The target is an N-acetyltransferase from a bacterium of the Terrabacteria group. The site our antibody Fv covers spans strands, loops and helices, and mixes hydrophobic side chains with charged ones.

Target sequence: MEFIQEENKIYLNDENNHMLAVVTFPKLQDNMVNIDHTFVDPSLRGQGVAGKLMEAAVAYFRSNGLKAKPTCSYAVKWFSEHPEYNDVLM

Starting antibody: VH: QVQLVQSGAEVKKPGSSVKVSCKASGYTSFRYTFSWVRQAPGQGLEWIGGIFPSLDLTNYNAKFQGRVTITVDKSTTTAYMELSSLRSEDTAVYFCARYGYSRGGTFEHVWGQGTTVTVSS VL: DIQMTQSPSSLSASVGDRVTITCKASQSILNKLAWYQQKPGKAPKFLIYAASKLQSGVPDRFSGSGSGTDFTLTISSLQPEDFATYFCQQNDFSPLTFGQGTKLEIK

Folding the sequences together gives this model.
């Protein structure tokens, strides 16, 4: 499964370009982003895609020296359960 | 409306395998998951795993990891669940369920009728 | 794994009664909770998703509430066809997990 990386989002489409999943992280200020939205299509429930999106986002932040403020409820919960990724938190 | 029809009951010996089928009839989109759930006699529901065929994405309950394989034949829209190394504790009714989009874009969650698998010596 | 705990395990009620069944998650599942109805010998029937939203075709005497860890299914006025076992399920975090069920019996 390959995610598509853009400047302020990581997402997954099906073969007909319907968006199946996305995490967005618009810029707050230099080297800082706000993880403000996550979405996973209901047809993907139970496949762990939201967690994989967060891991991909963290890898991107680490590679680019970015710090993140999670504000969407999924991201807040996810970081609280995965303290091993606290290095990217603001 | 999608309907799910499962294969018939099976009686198996310990150590063998069973493969249950679940055929979807009616209109189906390609954005759907087949999920498998079992229910032992007098017990609650236990999720086994699921498959999202459009991305060939499978996820299994760790309890069954290494013993279960879930597949879909997209041409017939038929899901399969194979459980190996059967034990008496695997005696249960095995349900398939499908959640996904209908022709009109309505999200549907439907269940098959169940397949009884009995594992005995 | 997220453990789902239902209360009570069983209850008896009469037609016309208001019934409340609770479900508690071992950690926050936000609003990612579904309710199912199952009659003996039958497959489960999907009732409620996203904690509070009724599936199409489900009577409006059924309602769901809650978020985070504590959730409630309410049947406002029991009908004869409502005597069944009810299951909650968290349905977004792998592995998917069900409550142990609540058997609703005729008094």

Every structure and binding effect here is computed, and none is an experimental measurement. Residues are numbered sequentially along each chain, without an antibody numbering scheme.

At the start, the heavy chain covers target Leu20 and the stretch from Asp41 to Gln47, while the light chain reaches target Tyr74, Lys77 and Glu81. Each step mutates the template, meaning the best design so far.

The first step pairs heavy-chain Tyr99→Leu with light-chain Leu30→Phe, and computed binding goes down sharply. In the template, Tyr99 lies against target Ser43 and Arg45 and hydrogen-bonds to the Arg45 backbone, while Leu30 rests on target Ser73, Tyr74 and Lys77. A leucine side chain cannot make that bond, and phenylalanine may crowd its neighbours, but the variant has no reliable pose to test either idea.

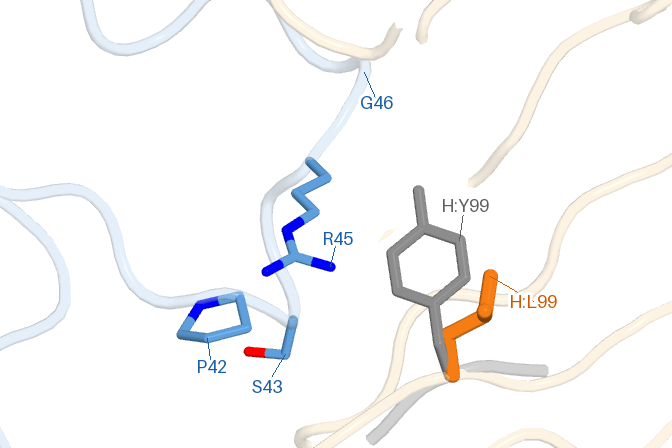
Heavy-chain Tyr99→Leu overlaid on the template's pose, with the old side chain gray, the new one orange, and target Pro42, Ser43, Arg45 and Gly46 blue. These views use one predicted model apiece and draw its polar contacts as dashes; some don't hold up in repeat predictions, and the text doesn't count them.

Heavy-chain Phe30→Thr, on its own, is predicted to be very harmful. The phenylalanine only grazes target Glu15 and Asn16, yet without it the antibody cannot be placed with confidence. Such faint contacts do not explain the loss.

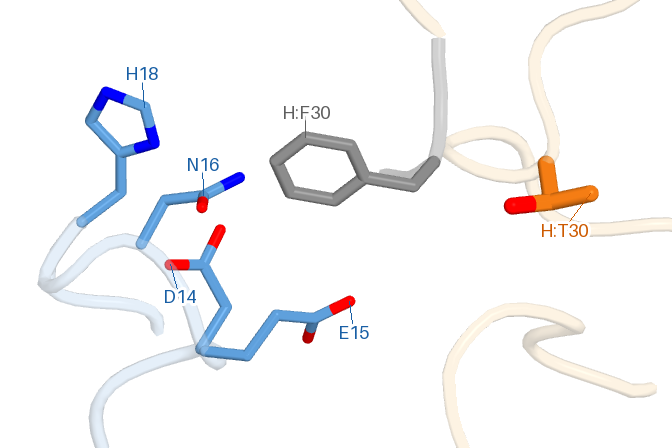
Heavy-chain Phe30→Thr overlaid on the template's pose, near target Glu15 and Asn16.

For light-chain Asp92→Thr with Phe93→Asn, the predicted effect is strongly negative. Asp92 hardly reaches target Gly46, whereas Phe93 leans on target Tyr74 and Lys77. Losing that ring or the neighbouring negative charge could matter, though the variant's pose is too uncertain to tell.

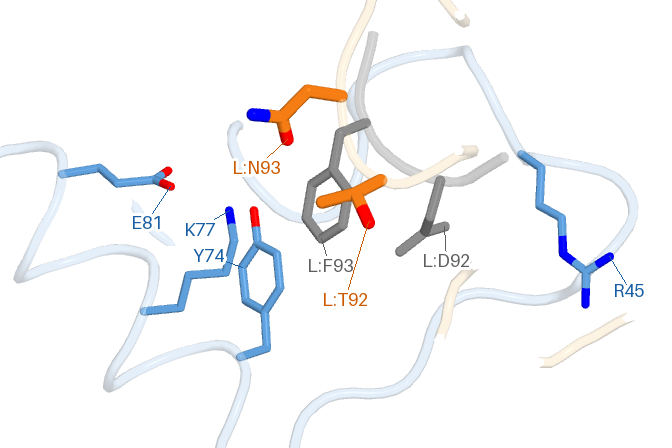
Light-chain Asp92→Thr and Phe93→Asn overlaid on the template's pose, with target Arg45, Tyr74, Lys77 and Glu81.

Combining heavy-chain Phe30→Thr with light-chain Phe93→Glu is far inferior by the score. The ring against target Tyr74 and Lys77 is gone again, and no dependable pose emerges. Since Thr30 alone already does badly, this says little about the glutamate.

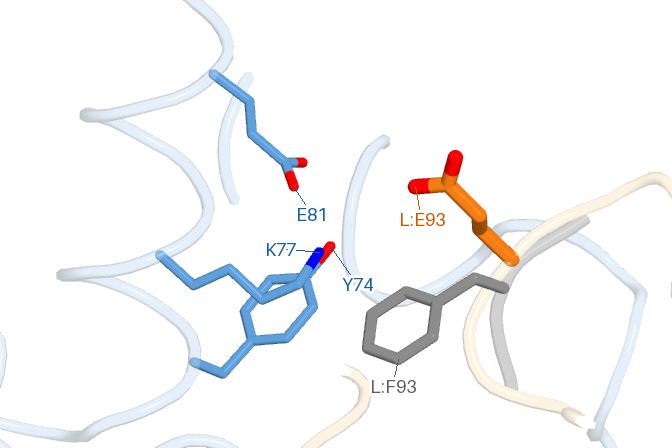
Light-chain Phe93→Glu overlaid on the template's pose, beside target Tyr74, Lys77 and Glu81.

Heavy-chain Phe30→Thr with Phe107→Glu is predicted to diminish binding greatly. Phe107 covers target Pro42 and Ser43, where a charge would probably be a poor substitute for a ring. However, the pose is unreliable, and Thr30 again clouds the comparison.

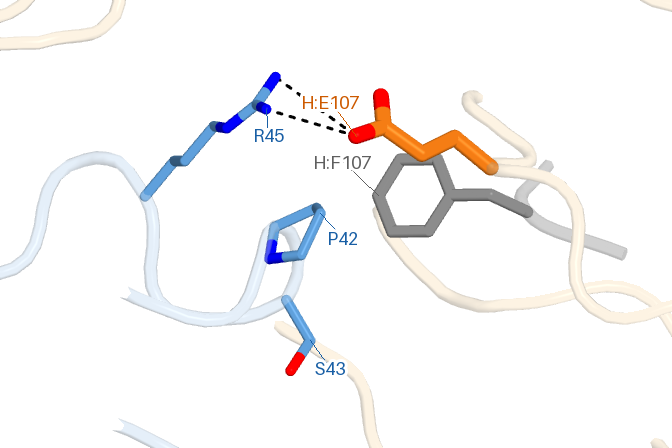
Heavy-chain Phe107→Glu with target Pro42, Ser43 and Arg45.

Heavy-chain His109→Glu is predicted to boost binding, and this variant becomes the template. The histidine has no lasting contact with the target, while the glutamate forms a salt bridge with target Arg45. Pairing that positive charge is the likely benefit. Elsewhere, light-chain Asp92 gains a salt bridge to target Lys77, and light-chain Phe93 trades target Tyr74 for Glu81.

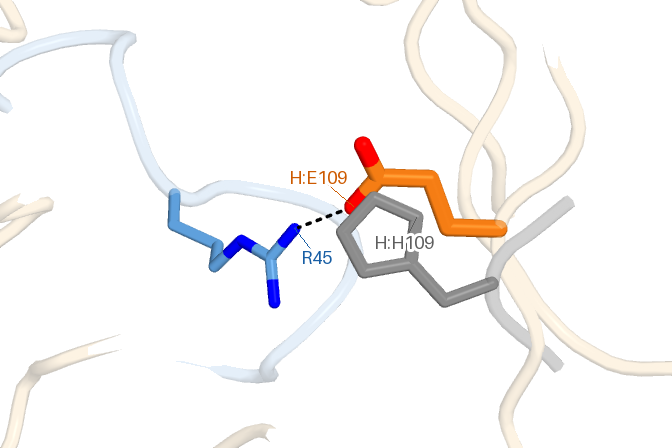
Heavy-chain His109→Glu with target Arg45.

With heavy-chain Phe52→Leu and Tyr99→Phe, computed binding goes down. Phe52 spans target Leu20, Ser43 and Leu44, but the smaller leucine meets Leu44 and Gln47. Phe99 keeps the tyrosine's packing and loses its hydrogen bond to the target Arg45 backbone. The pose also shifts, moving heavy-chain Arg31 from target Asp41 to Glu15, so no single cause stands out.

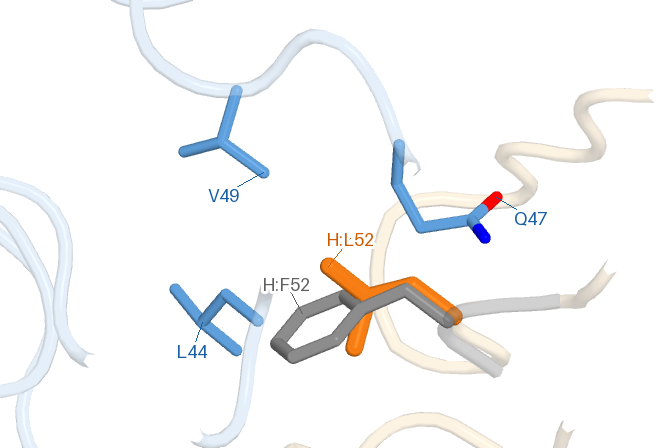
Heavy-chain Phe52→Leu near target Leu44, Gln47 and Val49, with the template overlaid on the new pose.

Heavy-chain Thr58→Glu plus light-chain Asp92→Lys has a negative predicted effect. Position 58 only brushes target Gln47 either way. The charge reversal at 92 removes the salt bridge to target Lys77 and leaves the new lysine skimming target Thr38, Ser73 and Tyr74, which makes it the likelier cause.

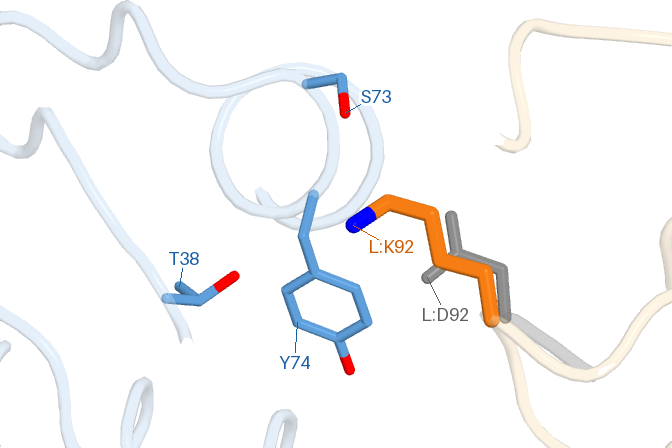
Light-chain Asp92→Lys near target Thr38, Ser73 and Tyr74, with the template overlaid on the new pose.

Heavy-chain Phe30→Lys with Phe52→Leu leaves computed binding about the same, so the template stays. Lys30 exchanges packing on target Asp14 for a hydrogen bond from its own backbone to target Glu15. Leu52 again gives up target Leu20 and Ser43, while heavy-chain Arg31 switches from target Asp41 to Glu2. The ring at 52 therefore seems replaceable in some settings.

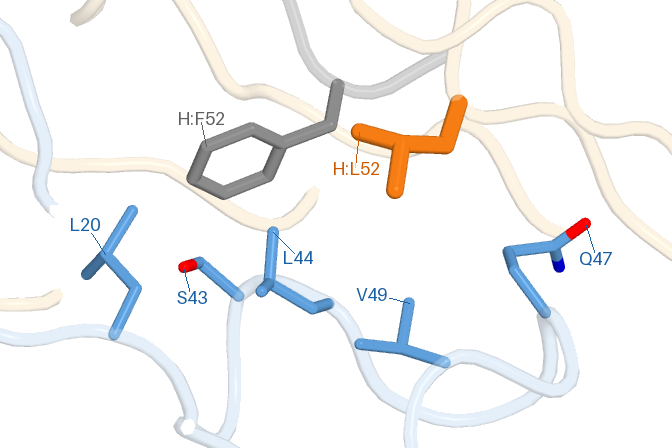
Heavy-chain Phe52→Leu among target Leu20, Ser43, Leu44 and Gln47.

Light-chain Leu30→Ala is predicted to be harmless but no improvement, and is not kept. In this template the leucine only skims target Ser73 and Lys77, so trimming it probably costs little. Light-chain Asp92 loses its salt bridge to target Lys77, perhaps offset by light-chain Ile2 and Gln27 settling against that lysine.

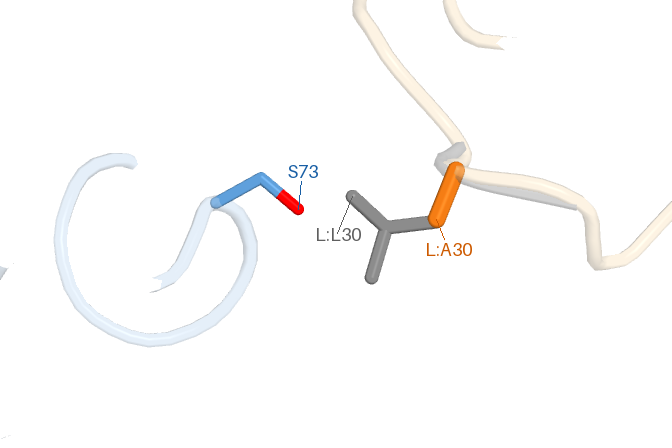
Light-chain Leu30→Ala near target Ser73, with the template overlaid on the new pose.

Heavy-chain Phe30→Thr together with light-chain Asn91→Tyr is superior by the score, and both mutations enter the template. Tyr91 lies against target Arg45 as the asparagine does, possibly offering it a broader surface. Thr30 gives up packing on target Asp14, and heavy-chain Tyr99 loses its hydrogen bond, so the contacts do not readily explain the gain. Thr30 does very badly in the starting design, which suggests its effect depends on the surrounding sequence.

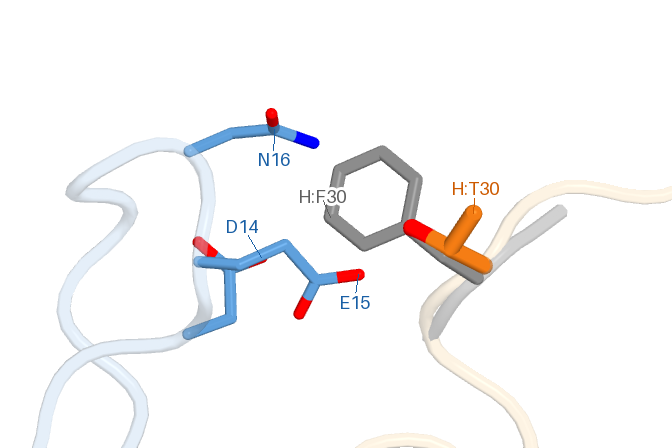
Heavy-chain Phe30→Thr with target Asp14, Glu15 and Asn16.

Heavy-chain Gly50→Tyr and Tyr101→Ser send computed binding far down. Gly50 sits close enough for its backbone to hydrogen-bond to target Gln47, so a large ring may not fit. Tyr101 both touches and hydrogen-bonds to target Asp41, which serine is probably too short to reach. With no trustworthy pose, both explanations remain tentative.

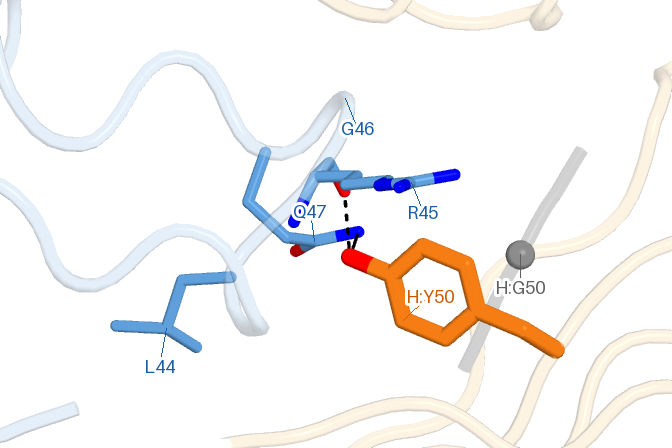
Heavy-chain Gly50→Tyr with target Leu44, Arg45, Gly46 and Gln47.

The next step, heavy-chain Thr58→Tyr with Tyr101→Lys, is predicted to be harmful. Tyr58 gains a hydrogen bond from its backbone to target Gln47, but Lys101 finds no stable partner. Although lysine looks like a natural match for target Asp41, opposite charge apparently cannot replace the tyrosine's well-placed ring and hydroxyl.

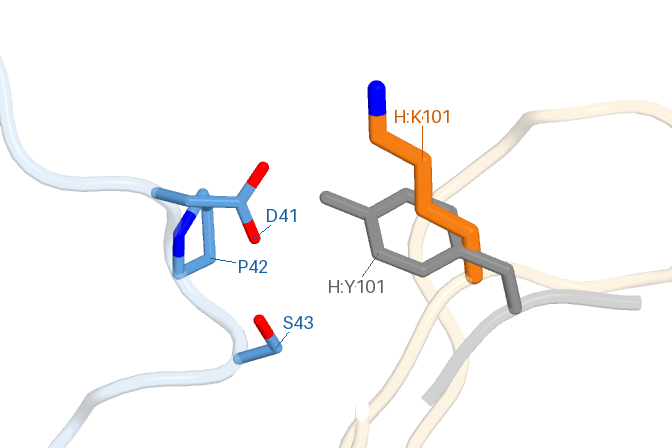
Heavy-chain Tyr101→Lys with target Asp41, Pro42 and Ser43.

Heavy-chain Phe107→Thr alone has a large negative predicted effect. Threonine still touches target Pro42, but presumably covers it less fully than an aromatic face does. Contacts also loosen farther away, as heavy-chain Leu57 leaves target Gln47 and light-chain Leu30 leaves target Ser73.

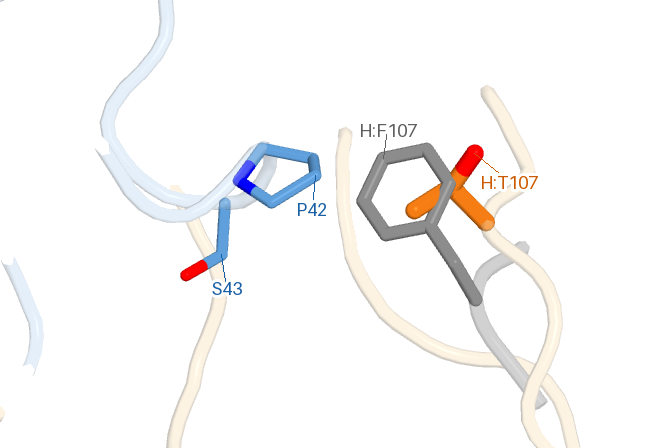
Heavy-chain Phe107→Thr with target Pro42 and Ser43.

With light-chain Tyr91→Asp and Phe93→Glu, computed binding goes up, and the template takes both. Asp91 stays against target Arg45 and adds a salt bridge to it. Glu93 exchanges packing on target Glu81 for a salt bridge to target Lys77, although it sits near Glu81's like charge. Heavy-chain Tyr99 also regains its hydrogen bond. The new pairings plausibly outweigh the repulsion, but neither mutation can take sole credit.

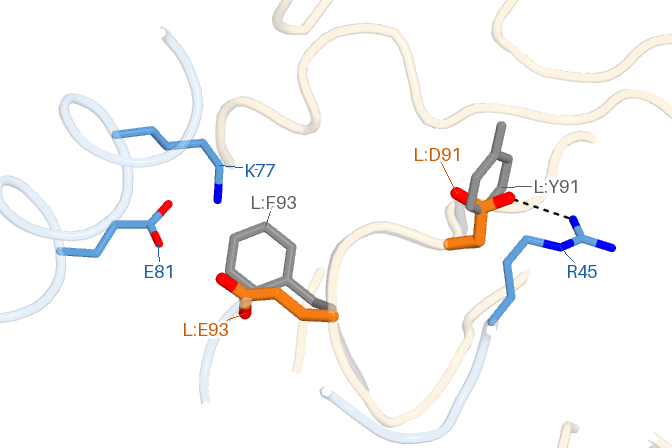
Light-chain Tyr91→Asp and Phe93→Glu with target Arg45, Lys77 and Glu81.

Heavy-chain Tyr99→Arg with light-chain Leu30→Ile is far inferior by the score. Isoleucine preserves the contacts with target Ser73, Tyr74 and Lys77, so suspicion falls on Arg99. It loses the tyrosine's packing and hydrogen bond and brings a positive charge near target Arg45, whose salt bridge to heavy-chain Glu109 disappears.

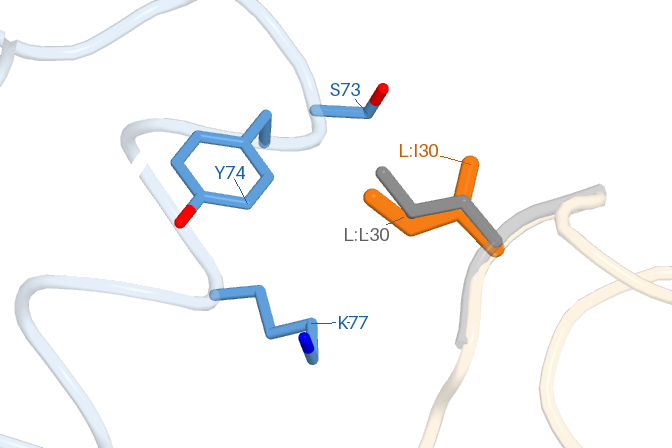
Light-chain Leu30→Ile with target Ser73, Tyr74 and Lys77.

The best design overall differs from the start by heavy-chain Phe30→Thr and His109→Glu and light-chain Asn91→Asp and Phe93→Glu. Its predicted binding is far better than the start's, and its interface is modelled with confidence.

Final antibody: VH: QVQLVQSGAEVKKPGSSVKVSCKASGYTSTRYTFSWVRQAPGQGLEWIGGIFPSLDLTNYNAKFQGRVTITVDKSTTTAYMELSSLRSEDTAVYFCARYGYSRGGTFEEVWGQGTTVTVSS VL: DIQMTQSPSSLSASVGDRVTITCKASQSILNKLAWYQQKPGKAPKFLIYAASKLQSGVPDRFSGSGSGTDFTLTISSLQPEDFATYFCQQDDESPLTFGQGTKLEIK

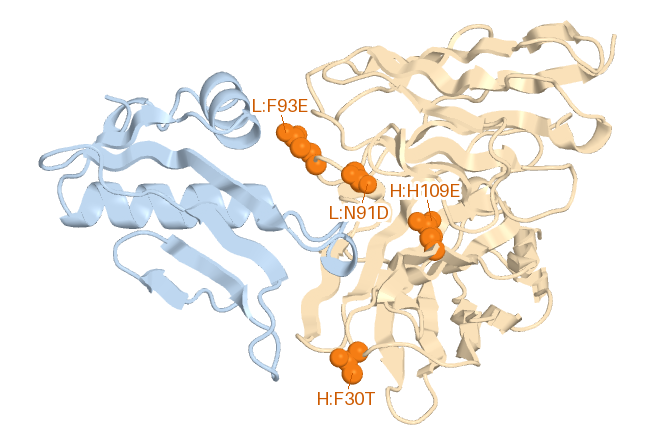
The whole final complex, with the target pale blue, the antibody pale orange and the side chains that differ from the start as orange spheres.

Against this target, the predictions favor acidic side chains around its basic ones: heavy-chain Glu109 and light-chain Asp91 for target Arg45, and light-chain Asp92 and Glu93 for target Lys77. They also favor keeping heavy-chain aromatics at the centre, with Tyr99 on target Ser43 and Arg45, Tyr101 on target Asp41 and Phe107 on target Pro42. Heavy-chain Phe52 and Leu55 supply hydrophobic cover for the target's leucines.

Position 30 in either chain can vary in some settings, although the heavy-chain one calls for caution. The clearest thing to avoid is a small polar residue at heavy-chain 107. On the less direct evidence of paired mutations, the predictions also discourage bulk at heavy-chain 50 and positive charge at heavy-chain 99 or 101 or light-chain 92.